A phenylalanine on a β-strand, lying beside a stretch of helical surface, is the landmark of this site on the bacterial plasmid stabilization protein ParE. The binder is a 120-residue nanobody (VHH). All structures and binding outcomes here come from a prediction model, not from measurement.

Target sequence: MSFPYTFSPAVQADIARILETSEEEFGPAARLRYAALINTALSDIAANPYRVESRAWPELGRGARSWHLQLSRERARTPTGMVSQPRHIIFYRIEAGVVIIERVLHERQDLRRKFAR

Starting nanobody: DVQLVESGGGLVQAGGSLRLSCAASGFTSRDDVYYWGRQAPGKGREWVSDISLLLGLTYYASSVKGRFTISRDNAKNTLYLQMNNLKPEDTALYYCVKLMLLSSTWIDVWGQGTQVTVSS

The two are predicted to dock like this:
């Protein structure tokens, strides 16, 4: 039904840092809302990684795309509410029918530095 | 058709240990988030600990950090809370909650809870 996906080691660290910051600044309910948002976005990507609302990034490599968390906000309501202004973007690529989740970066981060390997 | 059943509660003396289990049945997803909450008599609900299936990240309330450990057995679809060095203030109904995506919203599914009573 949906595409399988996997996480890079870098994205695991990205997500952990984002959620830790959310907990520290706003408490566990806010962190759970942001976690739900990220999970909803991953489900949206997996259902169709080529959605028209996603953005292609050919300069970052073949099959590179991004999904801004704001695009999943309305579908990520929890019993305690939803994230007001998501600021992060999921960067992924599609390889051999698998979605590789590469990074979750703040919308103001320098992409060339984060993808320079 | 999703159900959560807690077990492992009981009466224990201060300083003792208990292990709570939460058996989940029905639909499961790698995106599901599980947490433990508790409610002491005459008090509001308190979040205790959660674990994300997505990355296995764990979080703890400051009142239990270092004493409680949350874990998940993926093969058994069972969530655990290991409680060590229990204190009388840990006395509460402990309940398991699953936060899951249904259609276009996240909902919580609640277990009925298991009583933990810590005597001084």
């Amino acid at each position: 039904m949906s595409f399988p996906y996997t996480f890079s080691p870098a994205v695991q660290a990205d997500i952990a840092r984002i959620l830790e910051t959310s907990e520290e600044e706003f408490g566990p309910a806010a962190r759970l809302r942001y976690a739900a948002l990220i999970n909803t976005a991953l489900s949206d990507i997996a259902a169709n990684p080529y959605r028209v609302e996603s953005r292609a990034w050919p300069e970052l490599g073949r099959g590179a795309r991004s999904w801004h968390l704001q695009l999943s906000r309305e579908r990520a309501r929890t019993p305690t509410g939803m994230v007001s202004q998501p600021r992060h973007i999921i960067f992924y690529r599609i390889e051999a029918g698998v979605v590789i989740i590469e990074r979750v970066l703040h919308e103001r981060q320098d992409l060339r530095r984060k993808f320079a390997r | 058709d999703v159900q959560l059943v807690e077990s492992g509660g009981g009466l224990v003396q201060a300083g003792g240990s208990l292990r709570l289990s939460c058996a989940a049945s029905g639909f499961t997803s790698r995106d599901d988030v599980y947490y433990w909450g508790r409610q002491a008599p005459g008090k509001g609900r308190e979040w205790v600990s959660d674990i994300s299936l997505l990355l296995g990240l764990t979080y703890y309330a400051s009142s239990v950090k270092g004493r409680f450990t949350i874990s998940r057995d993926n093969a058994k679809n069972t969530l655990y809370l290991q409680m060590n060095n229990l204190k009388p203030e840990d006395t509460a109904l402990y309940y398991c909650v699953k936060l899951m995506l249904l259609s276009s919203t996240w909902i919580d599914v609640w277990g009925q809870g298991t009583q933990v009573t810590v005597s001084s």

Numbering is sequential along each chain, with no antibody scheme. At the start, the binder's CDR2 covers that phenylalanine, target F7, and its D50 forms a salt bridge with target R31. CDR1 meets target Y5 and N39, while CDR3 lies between the target's A36–T40 helix segment and its R77–P79 loop.

## Design 1: L55T

The predicted effect of L55T on binding is negative. In the starting design, this CDR2 leucine rests against target F7 and I15, but with threonine the nanobody cannot be placed reliably. A shorter, more polar side chain probably covers that hydrophobic patch poorly, and the leucine stays.

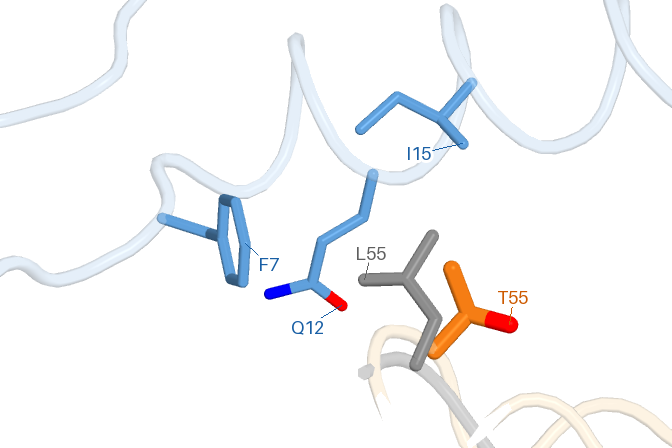
L55T laid onto the earlier pose, with the old side chain gray, the new one orange, and target F7, Q12 and I15 blue. Only one of the repeated predictions is pictured each time, with dashes for its possible hydrogen bonds; the text counts only contacts that most of the models share.

## Design 2: T105G

Introducing T105G greatly increases the binder's predicted affinity. The CDR3 threonine hydrogen-bonds to the backbone of target R77, whereas glycine only grazes target R75 and R77. Meanwhile, binder L101 gains contact with target T40. Removing the β-branched side chain may let the loop settle in a way that outweighs the lost bond. This becomes the best design so far.

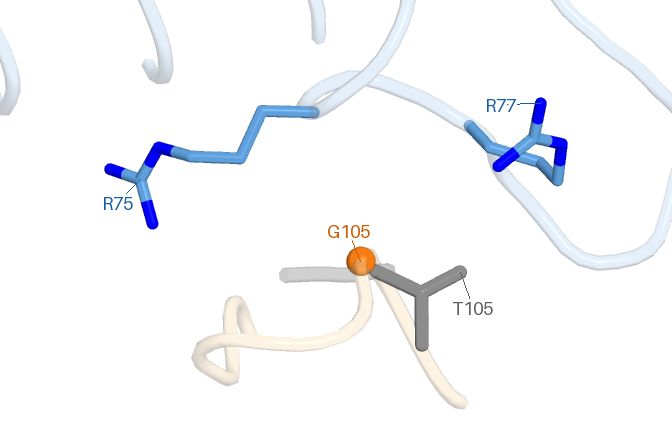
T105G beside target R75 and R77.

## Design 3: Y59M

In this binder, Y59M is predicted to reduce binding. Methionine keeps the CDR2 tyrosine's contact with target R31 and adds target E20, and framework W47 picks up target E23 and R31. However, binder D31 loses its hydrogen bond to target Y5, and binder L55 comes off target F7. Those losses may outweigh the gains, and the substitution is dropped.

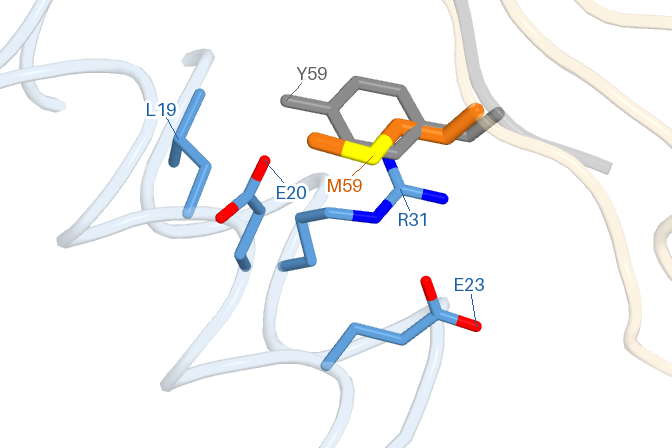
Y59M with target L19, E20, E23 and R31.

## Design 4: D31S+L99I

The computed effect of D31S+L99I is negative. In CDR1, serine still touches target N39 but lacks the aspartate's hydrogen bonds to target Y5 and N39. In CDR3, position 99 trades a faint contact with target P79 for packing against target L32, and binder L101 leaves target T40. The lost bonds are a plausible cause, though neither substitution can be blamed alone. Neither is kept.

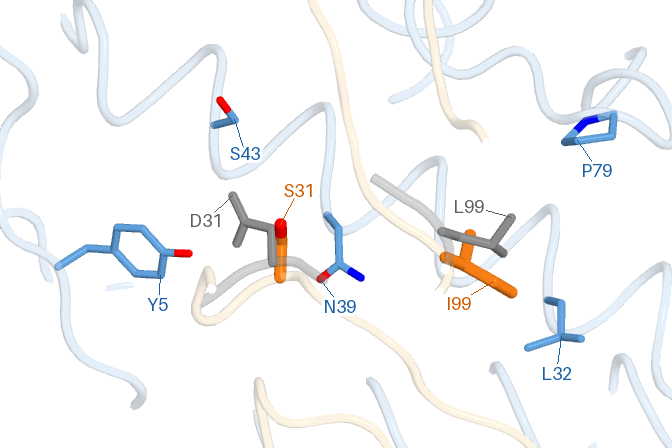
D31S+L99I with target Y5, L32, N39 and P79.

## Design 5: D31L+Y59W

Introducing D31L+Y59W raises predicted affinity by a large margin. Binder L31 gives up the hydrogen bond to target Y5, but keeps its backbone bond to target N39 and packs against that residue. Binder W59 spans target L19, E20 and R31, where tyrosine reaches only the arginine.

Both substitutions plausibly bury more nonpolar surface, since even glutamate and arginine have aliphatic stems that a ring can lie on. The credit belongs to the pair, which joins T105G in the best design so far.

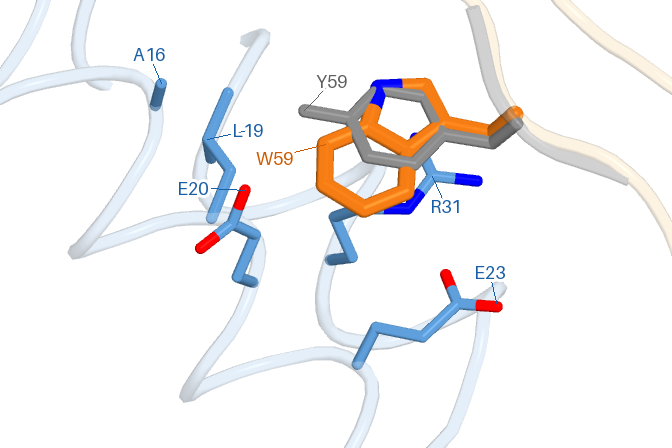
Y59W with target A16, L19, E20, E23 and R31.

## Design 6: L55F+W106S

In this binder, L55F+W106S sharply reduces modelled binding. Phenylalanine touches the same target residues as leucine: F7, Q12 and I15. The change in CDR3 is drastic. Binder W106 nestles among target A36, N39, A76, R77 and T78, with hydrogen bonds to target T40 and the backbones of A36 and R77, while serine holds no lasting contact. Emptying that pocket is the likelier cause, and the pair is discarded.

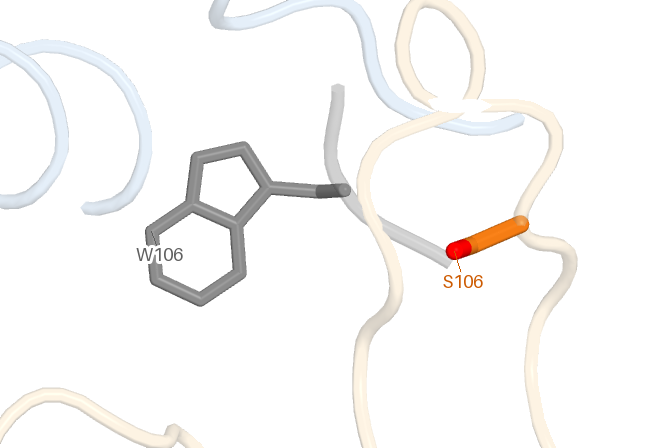
W106S with the old binder laid onto the new pose and no target residue close enough to draw.

## Design 7: W59Y+L101P

The predicted effect of W59Y+L101P is strongly negative. Tyrosine retains target R31 but lets go of target L19 and E20. Proline loses the leucine's light contacts with target T40, S43 and R75, and binder W106 loses its hydrogen bond to the backbone of target A36. Proline may distort CDR3, though its share cannot be separated from that of the smaller ring. Neither carries forward.

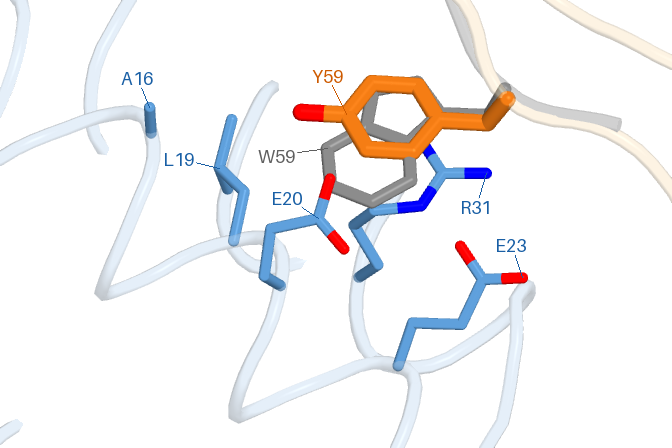
W59Y with target L19, E20 and R31.

## Design 8: W106F

Introducing W106F greatly decreases expected affinity. Phenylalanine preserves the packing against target A36, A76, R77 and T78, along with the main-chain bond to R77. It loses contact with target N39 and the hydrogen bonds to target A36 and T40. An aromatic ring alone seems insufficient in a pocket that suits the size and polar NH of an indole. Tryptophan stays.

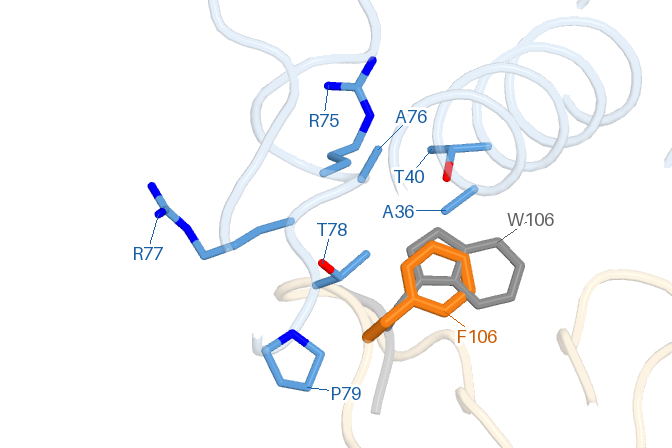
W106F among target A36, T40 and R75 to P79.

## Design 9: L101M

In this binder, L101M does not appreciably alter predicted binding. Leucine skims target T40, S43 and R75, while methionine settles against S43. One sizeable nonpolar side chain apparently stands in for the other, and the best design so far keeps leucine.

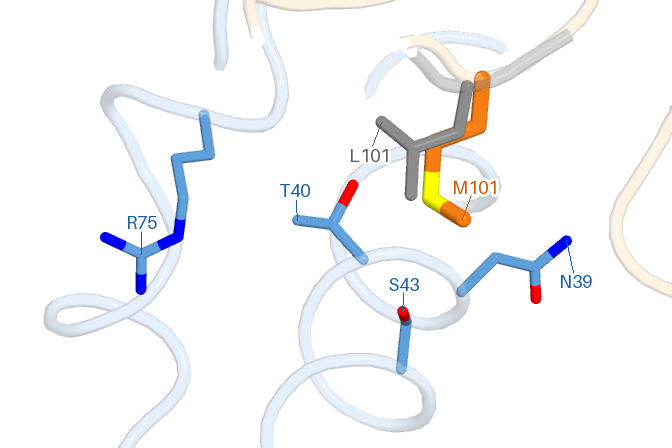
L101M near target N39, T40, S43 and R75.

## Design 10: L54I+G105R

The modelled effect of L54I+G105R is neutral. Isoleucine leans on target F7 as leucine does, and arginine, like glycine, only brushes target R75 and R77. Unless the two substitutions offset each other, this suggests that the earlier gain at binder position 105 owes more to removing threonine than to glycine itself. The pair is not adopted.

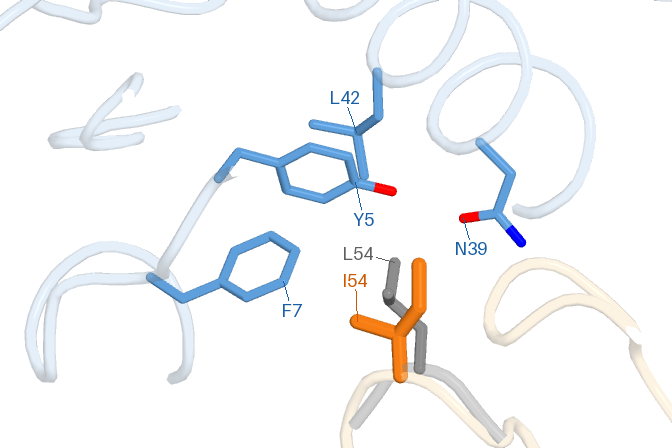
L54I near target Y5, F7, N39 and L42.

## Design 11: L101S

Introducing L101S causes a large drop in predicted affinity. Serine keeps none of the leucine's glancing contacts with target T40, S43 and R75, and binder W106 again loses its bond to the backbone of target A36, as in the proline design. A bulky nonpolar residue at 101 may therefore help seat the tryptophan, despite touching the target so lightly. Leucine is retained.

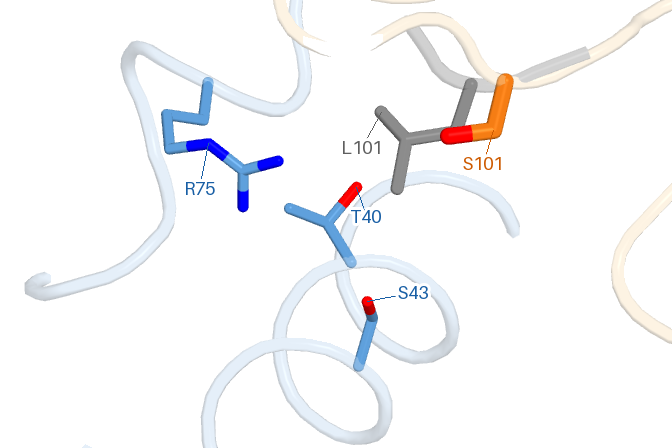
L101S near target T40, S43 and R75.

## Design 12: R30L+L31H

In this binder, R30L+L31H is expected to reduce binding. Position 30 loses its contact with target Y5. Histidine at 31 hydrogen-bonds to the backbone of target N39 and touches target S43, replacing the leucine's own backbone bond and packing with N39. Either change could loosen CDR1, and both are left behind.

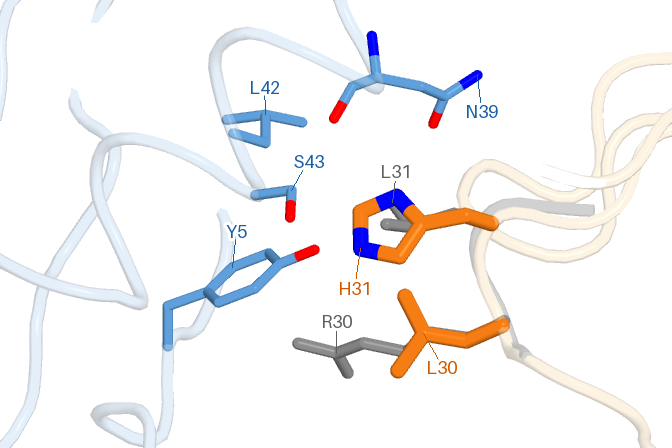
R30L+L31H with target Y5, N39, L42 and S43.

## Design 13: V33I

The predicted effect of V33I on binding is positive. This CDR1 valine hardly reaches target L32 and N39, whereas isoleucine sits against target A35. An alanine leaves a shallow hollow on a helix face, which the extra carbon probably helps fill. V33I is added to the best design so far.

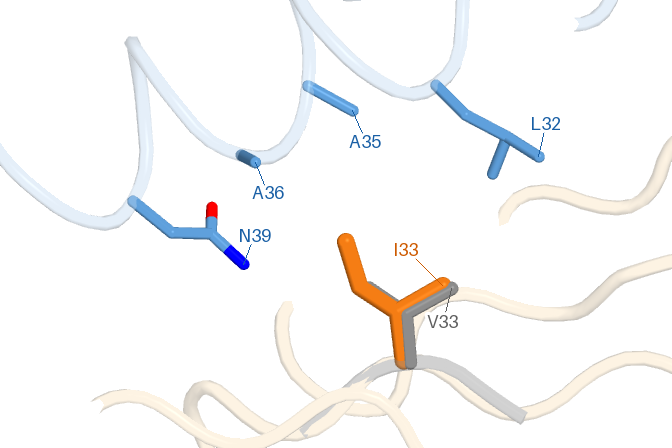
V33I facing target L32, A35, A36 and N39.

## Design 14: W106L

Introducing W106L decreases computed affinity. Leucine touches target A76 and T78 and makes a main-chain bond to target R75, but loses the tryptophan's hold on target A36, N39, T40 and R77. Binder L99 gains target T78 and P79, and binder W59 gains target E23. These additions apparently cannot replace a side chain that bridges helix and loop, so W106 remains.

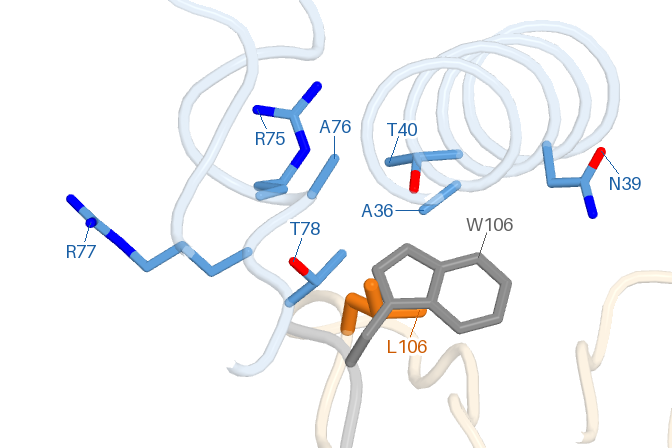
W106L among target A36, N39, T40 and R75 to T78.

## Design 15: I33F

In this binder, I33F leaves predicted binding about the same. The ring extends beyond target A35 to L32, A36 and N39, while binder W59 gains target E23 and binder L99 gains target P79. In exchange, binder L31 leaves target S43 and binder L101 leaves target T40. The gains and losses seem to cancel, and isoleucine stays.

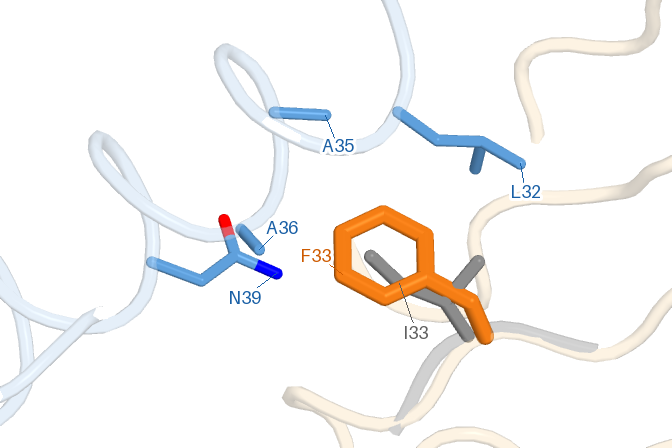
I33F facing target L32, A35, A36 and N39.

## Design 16: L55Y

The expected effect of L55Y is neutral. Tyrosine keeps target F7 and I15, gives up Q12, and reaches target L42 and N39, hydrogen-bonding to the latter. Covering the hydrophobic patch seems to be what counts, and the new bond may only repay the cost of taking a hydroxyl out of water. Leucine is kept.

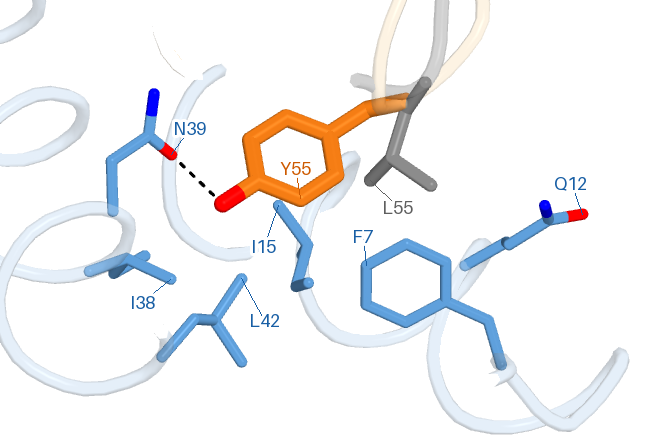
L55Y with target F7, Q12, I15, N39 and L42.

## Design 17: W59Q

Introducing W59Q leaves predicted affinity essentially unchanged. Glutamine holds target R31 and exchanges target L19 and E20 for E23. Binder Y35 and W47 gain target L32 and E23, respectively, while binder L31 and L101 lose target S43 and T40. A large ring thus looks optional here, though the contacts do not clearly explain why glutamine is tolerated when methionine fares poorly in an earlier background. W59 stays.

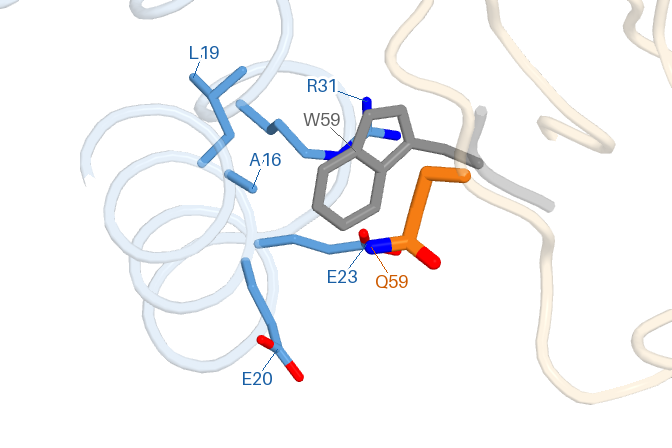
W59Q with target L19, E20, E23 and R31.

## Design 18: R30S

In this binder, R30S makes little difference to modelled binding. Arginine lies against target Y5, which serine scarcely reaches, and binder L31 also slips off target S43. Both contacts appear to contribute little, and the best design so far is unchanged.

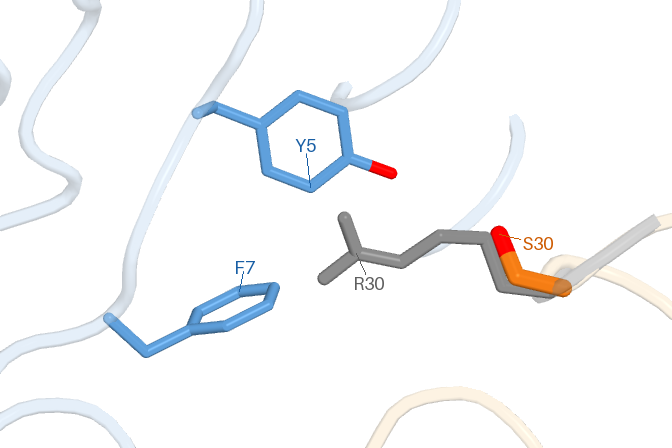
R30S beside target Y5 and F7.

## Design 19: R30K+L55R

The predicted effect of R30K+L55R is strongly negative. Beforehand, binder R30 touches target Y5 and binder L55 covers target F7, Q12 and I15. Afterwards, there is no trustworthy binding geometry to inspect. Since position 30 tolerates serine, a charge on the hydrophobic patch is the likelier problem, although L55R is not tested alone. The pair is not kept.

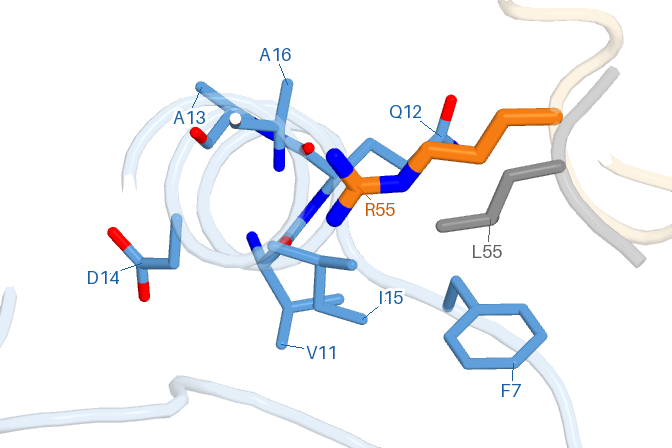
L55R laid onto the earlier pose, near target F7, Q12, I15 and A16.

## What this target wants

The best design overall carries D31L+V33I+Y59W+T105G. It is predicted to bind far better than the start, with a confidently modelled interface.

Final nanobody: DVQLVESGGGLVQAGGSLRLSCAASGFTSRLDIYYWGRQAPGKGREWVSDISLLLGLTWYASSVKGRFTISRDNAKNTLYLQMNNLKPEDTALYYCVKLMLLSSGWIDVWGQGTQVTVSS

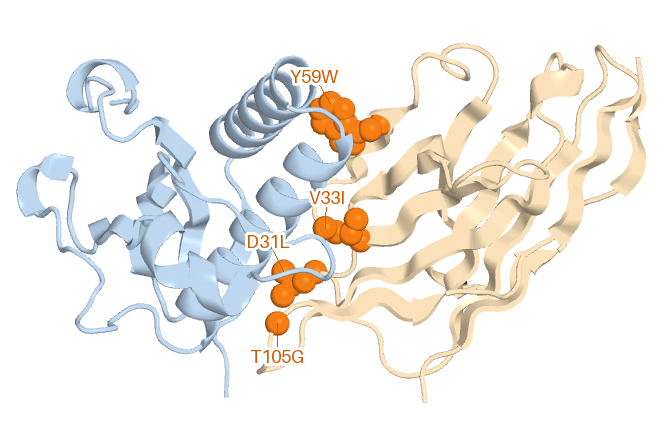
The final complex, with the target pale blue, the binder pale orange and the side chains that differ from the start as orange spheres.

The predictions favor tryptophan at binder position 106 above all, bridging the target's A36–T40 segment and the loop around R77. They also favor a sizeable nonpolar neighbor at 101, either leucine or methionine. At 105, glycine does much better than threonine, and arginine appears tolerable alongside L54I.

In CDR2, the preference is for leucine or tyrosine at 55 over target F7 and I15, with an aliphatic residue at 54. In CDR1, it is for isoleucine or phenylalanine at 33, facing target A35. Binder L31 and W59 are favored as a pair, although glutamine also serves at 59, and position 30 accepts serine. The salt bridge from binder D50 to target R31 is present in the final design, but its contribution is untested.

The predictions argue against replacing binder W106, putting serine at 101, shrinking 55 to threonine or using methionine at 59. Proline at 101 and arginine at 55 also look risky, though that evidence comes only from paired substitutions.